# A nanobody against the helix and strand face of a RelE/StbE toxin

A phenylalanine, the only aromatic residue of the site, lay on a strand beside helices bearing leucines, isoleucines, glutamates and arginines. It belonged to the target, a type II toxin-antitoxin mRNA interferase toxin of the RelE/StbE family from Leptolyngbyaceae. The binder was a nanobody (VHH). All structures and binding outcomes here were predicted, and none was measured.

Target sequence: MAYRVEFKTEALAEIERLSPTNQERVLRKIRWLGDHFEQLTPQALTGNLSGLFKLRIGDYRSLYSFNDETELITIHRIGHRSGIYL

Starting nanobody: EVQLVESGGGLVQAGGSLRLSCAASGSYSFSLLGRWYRQAPGKQRELVASIIGNVIPNYVDSVKGRFTISRDNAENTLYLQMNSLKPEDTAVYYCWDRKSVGSDEQYWGQGTQVTVSS

The two are predicted to dock like this:
């Protein structure tokens, strides 16, 4: 089953600041995450990011949460791997 | 001045199809988030579909499987393909855009009438 994907305003703003090529790359990987989520093992984060999970998109990362009851993925952050965990 | 202009509405029999287009005046470029709304007589304006970039669409339940939102980045145009139309789809259809994510500046089109006869 495909999970629906929603974005927090901060994540949309972060995507909007990317180049058009990177916007499409990031959005397509996020769509893939929703389409395949039932077959994936989410990669959990720890510490001050506990409760969130990461998706690798080349040099970018997406931080997300999910709810299995509503089959919903919520995208919290998008950023370059060098800075997104700070 | 930014003006969004919808086109493609009209009168169609139930089961028919229409394709709505939304273009912006001048050099305005649509933001990341595009939306179509509709307003039937005597009802409040409601969201019909949204799209992020040209990749992630979302639909209200009543139009899922029948309507397709899309966008042409090269032509800077937002589309709504409406198939298997029903009398309940009769409404004025509006496109919507926002200057940027988080901005209070929203732009609405004038609307295009869609009338579906039984």
């Amino acid at each position: 089953m495909a999970y629906r994907v929603e974005f927090k305003t901060e994540a949309l703003a972060e995507i909007e600041r990317l180049s058009p090529t990177n916007q499409e790359r990031v959005l397509r990987k996020i769509r893939w995450l929703g389409d395949h989520f039932e077959q994936l093992t989410p990669q959990a984060l720890t510490g001050n990011l506990s409760g969130l999970f990461k998706l690798r998109i080349g040099d970018y990362r997406s931080l997300y949460s999910f709810n299995d009851e509503t089959e919903l993925i919520t995208i919290h952050r998008i950023g370059h791997r060098s800075g997104i965990y700070l | 001045e930014v003006q969004l202009v919808e086109s493609g509405g009209g009168l169609v029999q139930a089961g028919g199809s229409l394709r709505l287009s939304c273009a912006a005046s001048g050099s305005y470029s649509f933001s990341l988030l595009g939306r179509w709304y509709r307003q039937a007589p005597g009802k409040q304006r409601e969201l019909v579909a949204s799209i992020i970039g040209n990749v992630i669409p979302n639909y209200v339940d009543s139009v899922k499987g029948r309507f397709t939102i899309s966008r042409d980045n090269a032509e800077n145009t937002l589309y709504l393909q409406m198939n298997s139309l029903k009398p309940e789809d009769t409404a004025v259809y509006y496109c919507w855009d926002r200057k940027s994510v988080g901005s209070d500046e929203q732009y609405w089109g004038q609307g295009t009438q869609v009338t579906v006869s039984s």

Residues were numbered sequentially along each chain, without an antibody numbering scheme. Each round edited the reference, meaning the best design so far, and was compared with it.

## The three loops along the helices

Round 1 made V55A + V101I. In CDR2, V55 had packed against target L27, R28 and R31, while V101 in CDR3 had rested on target T9, L12, A13 and E16. The variant was predicted to bind more weakly. Both positions kept their backbone hydrogen bonds, to target R31 and E16 respectively, but A55 packed only on L27, and I101 lost T9. Reduced packing was a likely cost, though neither edit was tested alone.

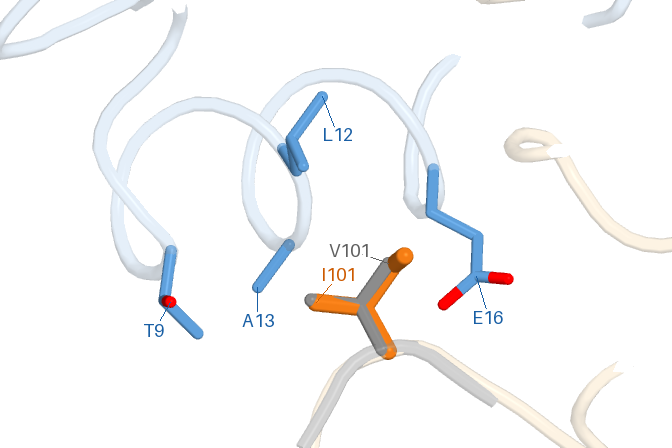
V101I beside target T9, L12, A13 and E16, with the old side chain gray, the new one orange and target residues blue. In every panel, a dashed line is a polar contact in that particular model; the description keeps to bonds found in a majority of the models.

Round 2 introduced G53E, at a CDR2 glycine that had only grazed target L27. Predicted binding was much weaker, and no reliable pose emerged. A carboxylate may have been a poor fit beside a leucine, on a helix that already carried the acidic target E24.

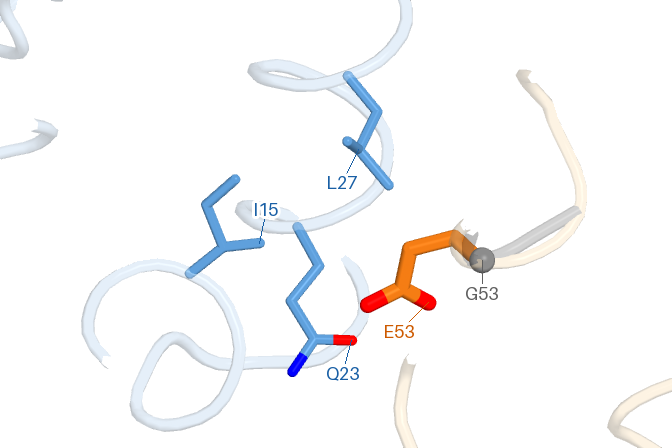
G53E laid onto the reference pose, near target I15, Q23 and L27.

Round 3 combined L32D + S100F. L32 in CDR1 had sat against target L12, I15 and E16, and S100 in CDR3 had just brushed E16. This pair was predicted to bind far more weakly and could not be placed with confidence. Aspartate would have put a negative charge against hydrocarbon and next to a glutamate, a plausible penalty, although the phenylalanine could also have contributed.

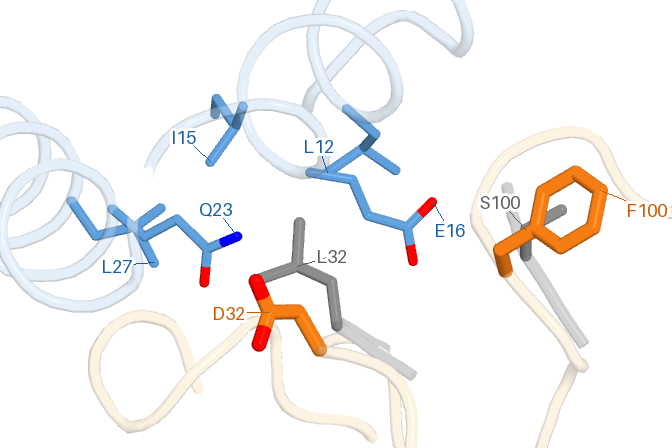
L32D + S100F laid onto the reference pose, near target L12, I15, E16, Q23 and L27.

In round 4, L32M + I52F replaced the leucine that met target L12, I15 and E16 and the CDR2 isoleucine that met target F7, L12 and L27. The result was predicted to bind much more weakly. M32 merely skimmed the surface, F52 kept F7 and L12 but lost L27, and binder V101 lost its hydrogen bond to target E16. A new bond from binder N58 to the backbone of target V5 did not compensate. Both substitutes were hydrophobic, which suggested that shape mattered too.

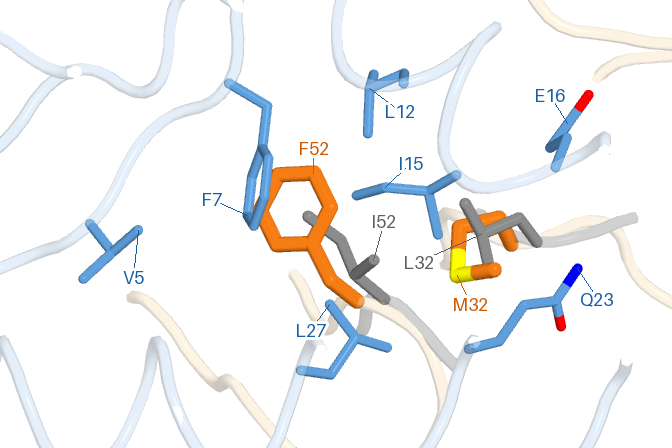
L32M + I52F with target V5, F7, L12, I15, E16, Q23 and L27.

Round 5 tried S31Y + L32R in CDR1, where S31 had lightly touched target E16 and L32 had packed on L12, I15 and E16. The model predicted far weaker binding and gave no trustworthy pose. Arginine might in principle have paired with E16, but losing leucine's fit against the nonpolar residues, or adding a bulky tyrosine, probably mattered more.

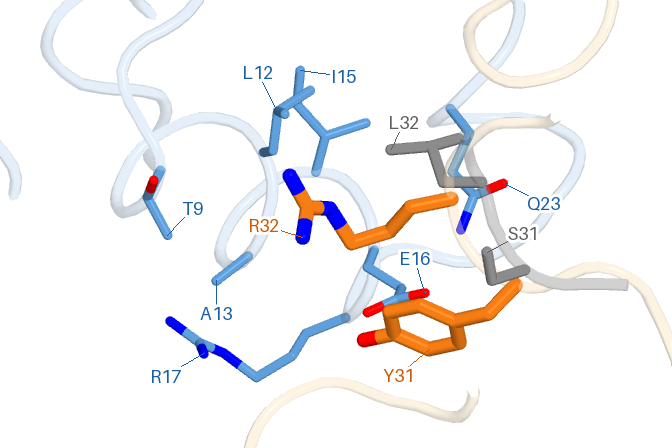
S31Y + L32R laid onto the reference pose, near target T9, L12, A13, I15, E16, R17 and Q23.

Round 6 paired S31W + I52Q. The serine had been at the fringe of target E16, and the isoleucine had lain among target F7, L12 and L27. Binding was predicted to be much weaker, with the pose uncertain. That nonpolar cluster would have offered a glutamine amide few hydrogen-bond partners, and the tryptophan may have added crowding.

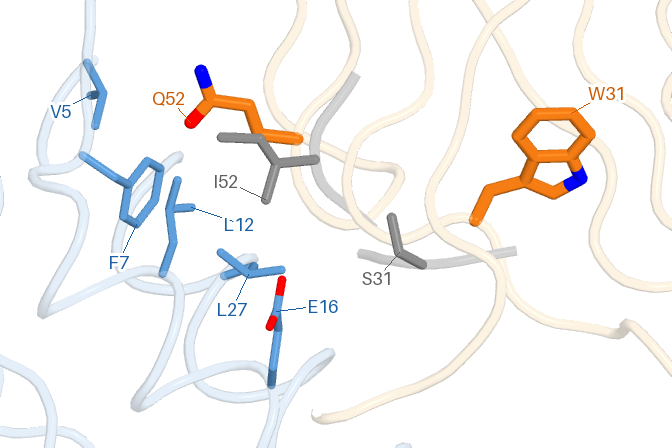
I52Q + S31W with target V5, F7, L12, E16 and L27.

## CDR2 and the tip of CDR3

Round 7 made N54I + V101P. N54 had grazed target E24, while V101 had packed on target T9, L12, A13 and E16 and hydrogen-bonded to E16 through its backbone. The variant was predicted to bind far more weakly. I54 only brushed E24 and R28. P101 lost T9 and the hydrogen bond, as expected for a residue with no backbone NH. That loss may have contributed, even though binder L32 gained a backbone bond to E16.

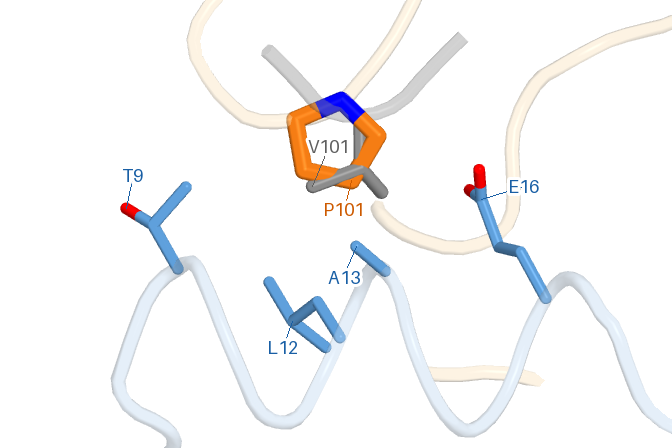
V101P with target T9, L12, A13 and E16.

Round 8 brought G53M + V55S, at the glycine skimming target L27 and the valine lying on target L27, R28 and R31. Much weaker binding was predicted, and no dependable pose was found. A small, polar serine would probably have covered the leucine and the arginine stems poorly. The methionine's share could not be separated.

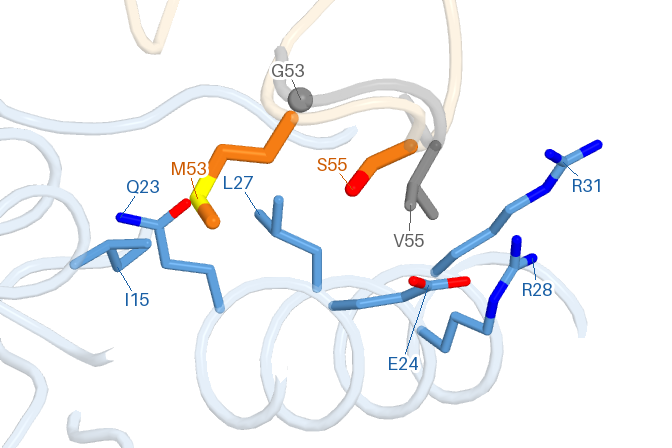
V55S + G53M laid onto the reference pose, near target I15, Q23, E24, L27, R28 and R31.

Round 9 tested P57L + S100D, replacing residues that had made only glancing contact with target R31 and E16, respectively. The design was predicted to bind much more weakly. L57 packed on target V5 and F7 and made a backbone bond to R31, and binder N58 bonded to the V5 backbone, while D100 had no lasting contact. However, binder I52 lost L12, I56 lost F7 and V55 lost its bond to R31. CDR2 seemed to have shifted, gaining new contacts at the expense of central ones.

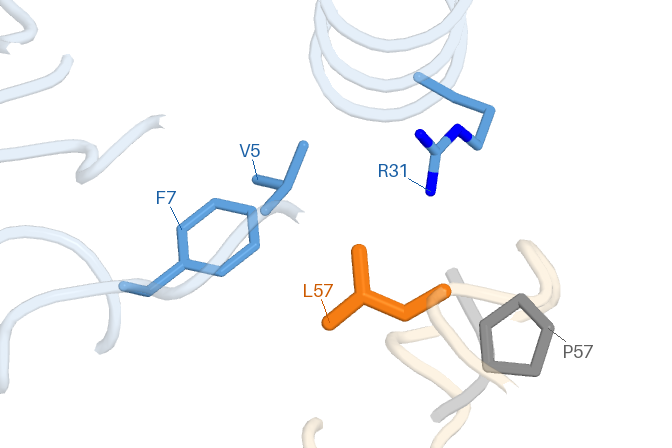
P57L with target V5, F7 and R31.

Round 10 made G53R alone, at the glycine with only a faint touch on target L27. This variant was predicted to bind more tightly and became the reference. R53 packed on L27, and binder N58 packed on target R4 and bonded to the V5 backbone. The gain came despite V101 losing target T9 and framework K64 approaching the like-charged target R4. Arginine's long stem probably covered the leucine, with a positive tip that suited these surroundings better than glutamate had.

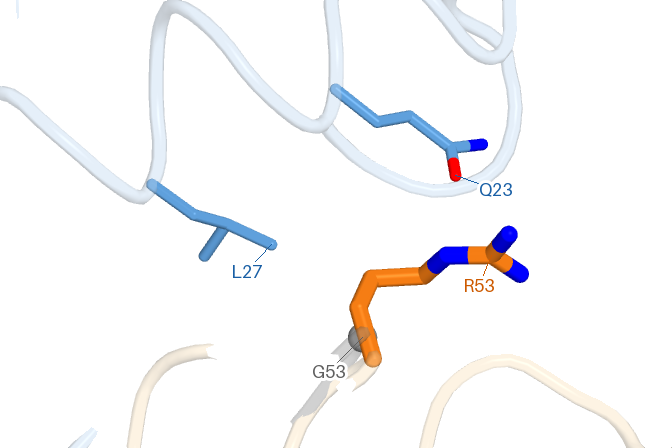
G53R with target Q23 and L27.

Round 11 added S31K + V55W. By then S31 had no stable target contact, and V55 still lay on target L27, R28 and R31. The pair was predicted to bind far more weakly. K31 barely reached target E16. W55 kept the backbone bond and picked up E24, but stopped packing on R31, and binder I56 lost L27. The indole may have been too large to sit without disturbing its neighbor.

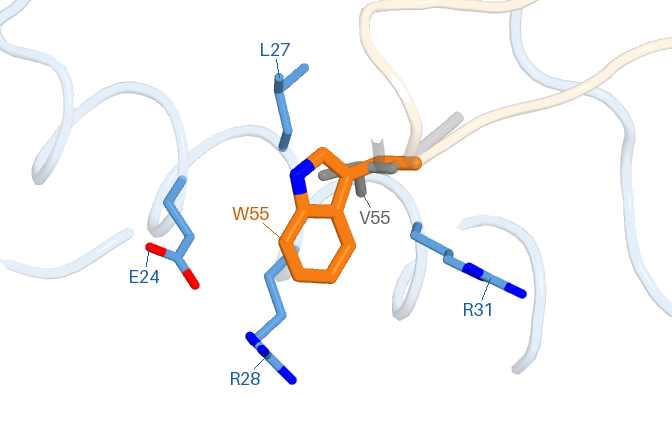
V55W with target E24, L27, R28 and R31.

Round 12 applied R53P + V101A, exchanging the arginine on target L27 and the valine on target L12, A13 and E16. Predicted binding became much weaker, and the pose was unreliable. Both edits shortened side chains that had packed on the target, and proline may also have strained the CDR2 turn.

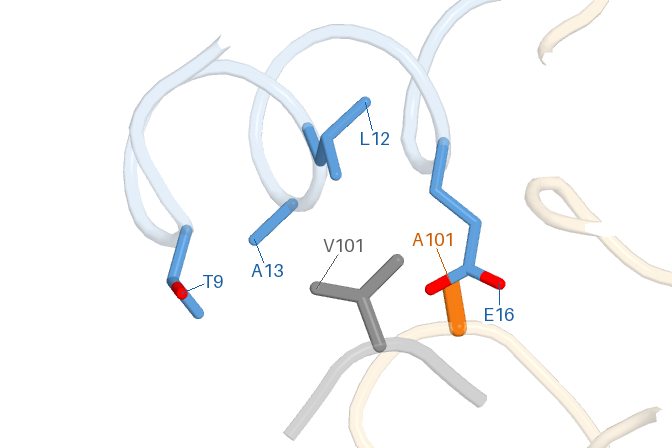
V101A laid onto the reference pose, near target T9, L12, A13 and E16.

## The nonpolar cluster and its borders

Round 13 made I52V + G102Y. I52 had packed on target F7, L12 and L27, whereas G102 in CDR3 had made no consistent contact. The variant was predicted to bind more tightly, and both edits were carried forward. V52 kept the same partners and Y102 lay against target T9 and A13. Binder I56 also reached target V5, and V101 regained T9. The ring plausibly extended the covered surface while the smaller valine let CDR2 settle, but their effects were not isolated.

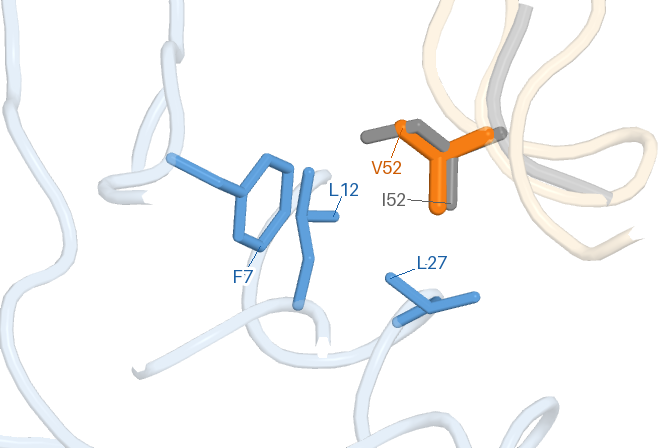
I52V with target F7, L12 and L27.

Round 14 joined G34T + V55I. G34 in CDR1 had stayed clear of steady target contact, and V55 had packed on target L27, R28 and R31. Tighter binding was predicted, making this the new reference. I55 kept those partners and the backbone bond to R31, and added E24. One extra carbon may have extended the packing without tryptophan's bulk. T34 made no steady contact, so the contacts could not explain any part it played.

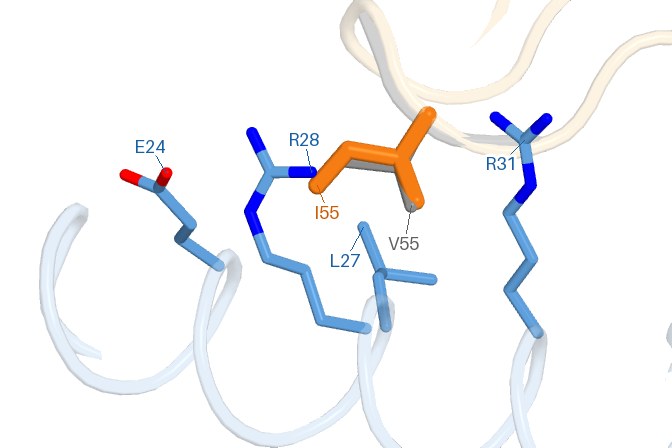
V55I with target E24, L27, R28 and R31.

Round 15 tried V52D + I55V, at the valine among target F7, L12 and L27 and the isoleucine along target E24, L27, R28 and R31. The design was predicted to bind much more weakly and had no credible pose. Valine had served at position 55 in earlier references, so burying an aspartate in the nonpolar cluster was the likelier cause.

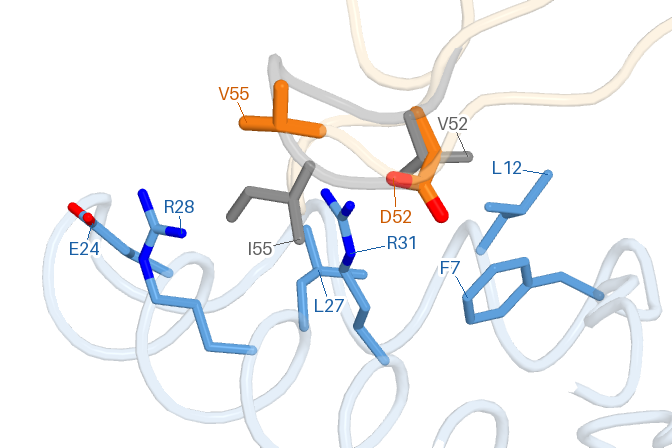
I55V + V52D laid onto the reference pose, near target F7, L12, E24, L27, R28 and R31.

Round 16 made I55T + I56P. I55 had lain along target E24, L27, R28 and R31, and I56 had spanned target V5, F7, L27, I30 and R31. The prediction was for far weaker binding, with no settled pose. Threonine brought a hydroxyl to a packing position, while proline probably lacked isoleucine's reach and constrained the backbone. Either could have been responsible.

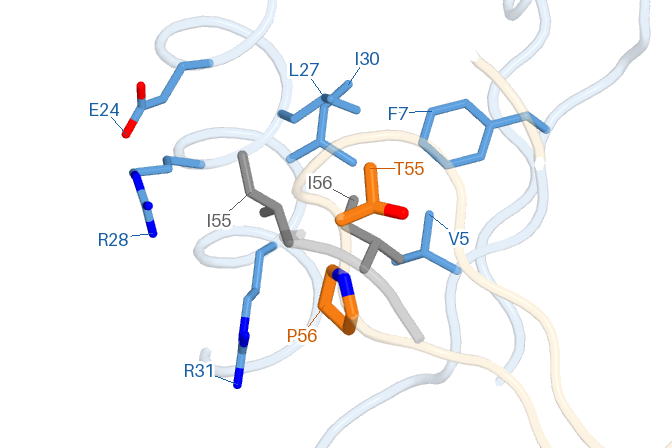
I55T + I56P laid onto the reference pose, near target V5, F7, E24, L27, R28, I30 and R31.

## The whole interface

The best design came from round 14 and carried G34T + I52V + G53R + V55I + G102Y. It was predicted to bind far more tightly than the start, with a confidently modelled interface in which R53 also hydrogen-bonded to target Q23 and the backbone of target P20.

Final nanobody: EVQLVESGGGLVQAGGSLRLSCAASGSYSFSLLTRWYRQAPGKQRELVASIVRNIIPNYVDSVKGRFTISRDNAENTLYLQMNSLKPEDTAVYYCWDRKSVYSDEQYWGQGTQVTVSS

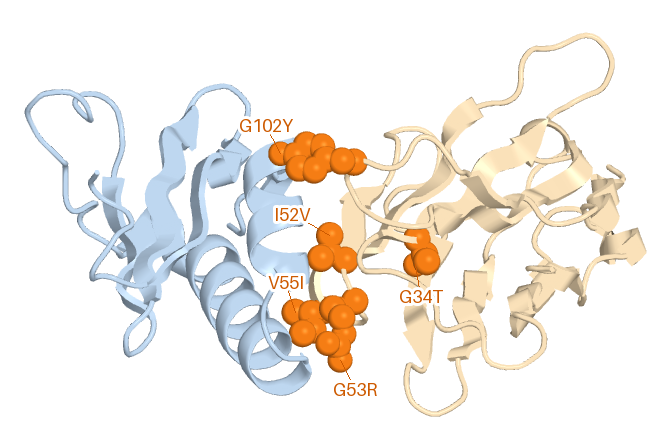
The whole final complex, with the target pale blue, the binder pale orange and side chains that differ from the start as orange spheres.

The predictions favored branched aliphatic side chains over the patch around target F7, L12 and L27: leucine at binder position 32, valine or isoleucine at 52, and isoleucine at 55 and 56. Valine at 101 covered the helix from target T9 to E16. Backbone hydrogen bonds from binder 55 to target R31 and from binder 101 to target E16 persisted in every reference.

At the borders, they favored arginine at binder 53, the only gain traced to a single edit. Tyrosine at 102, over target T9 and A13, came with a gain shared with another edit.

They disfavored designs with charged or polar residues at binder 32, 52 or 55, large aromatics at 52 or 55, glutamate at 53, or proline at 53, 56 or 101, although most of that evidence came from paired edits. New contacts tended to accompany tighter predicted binding only when the central packing stayed in place.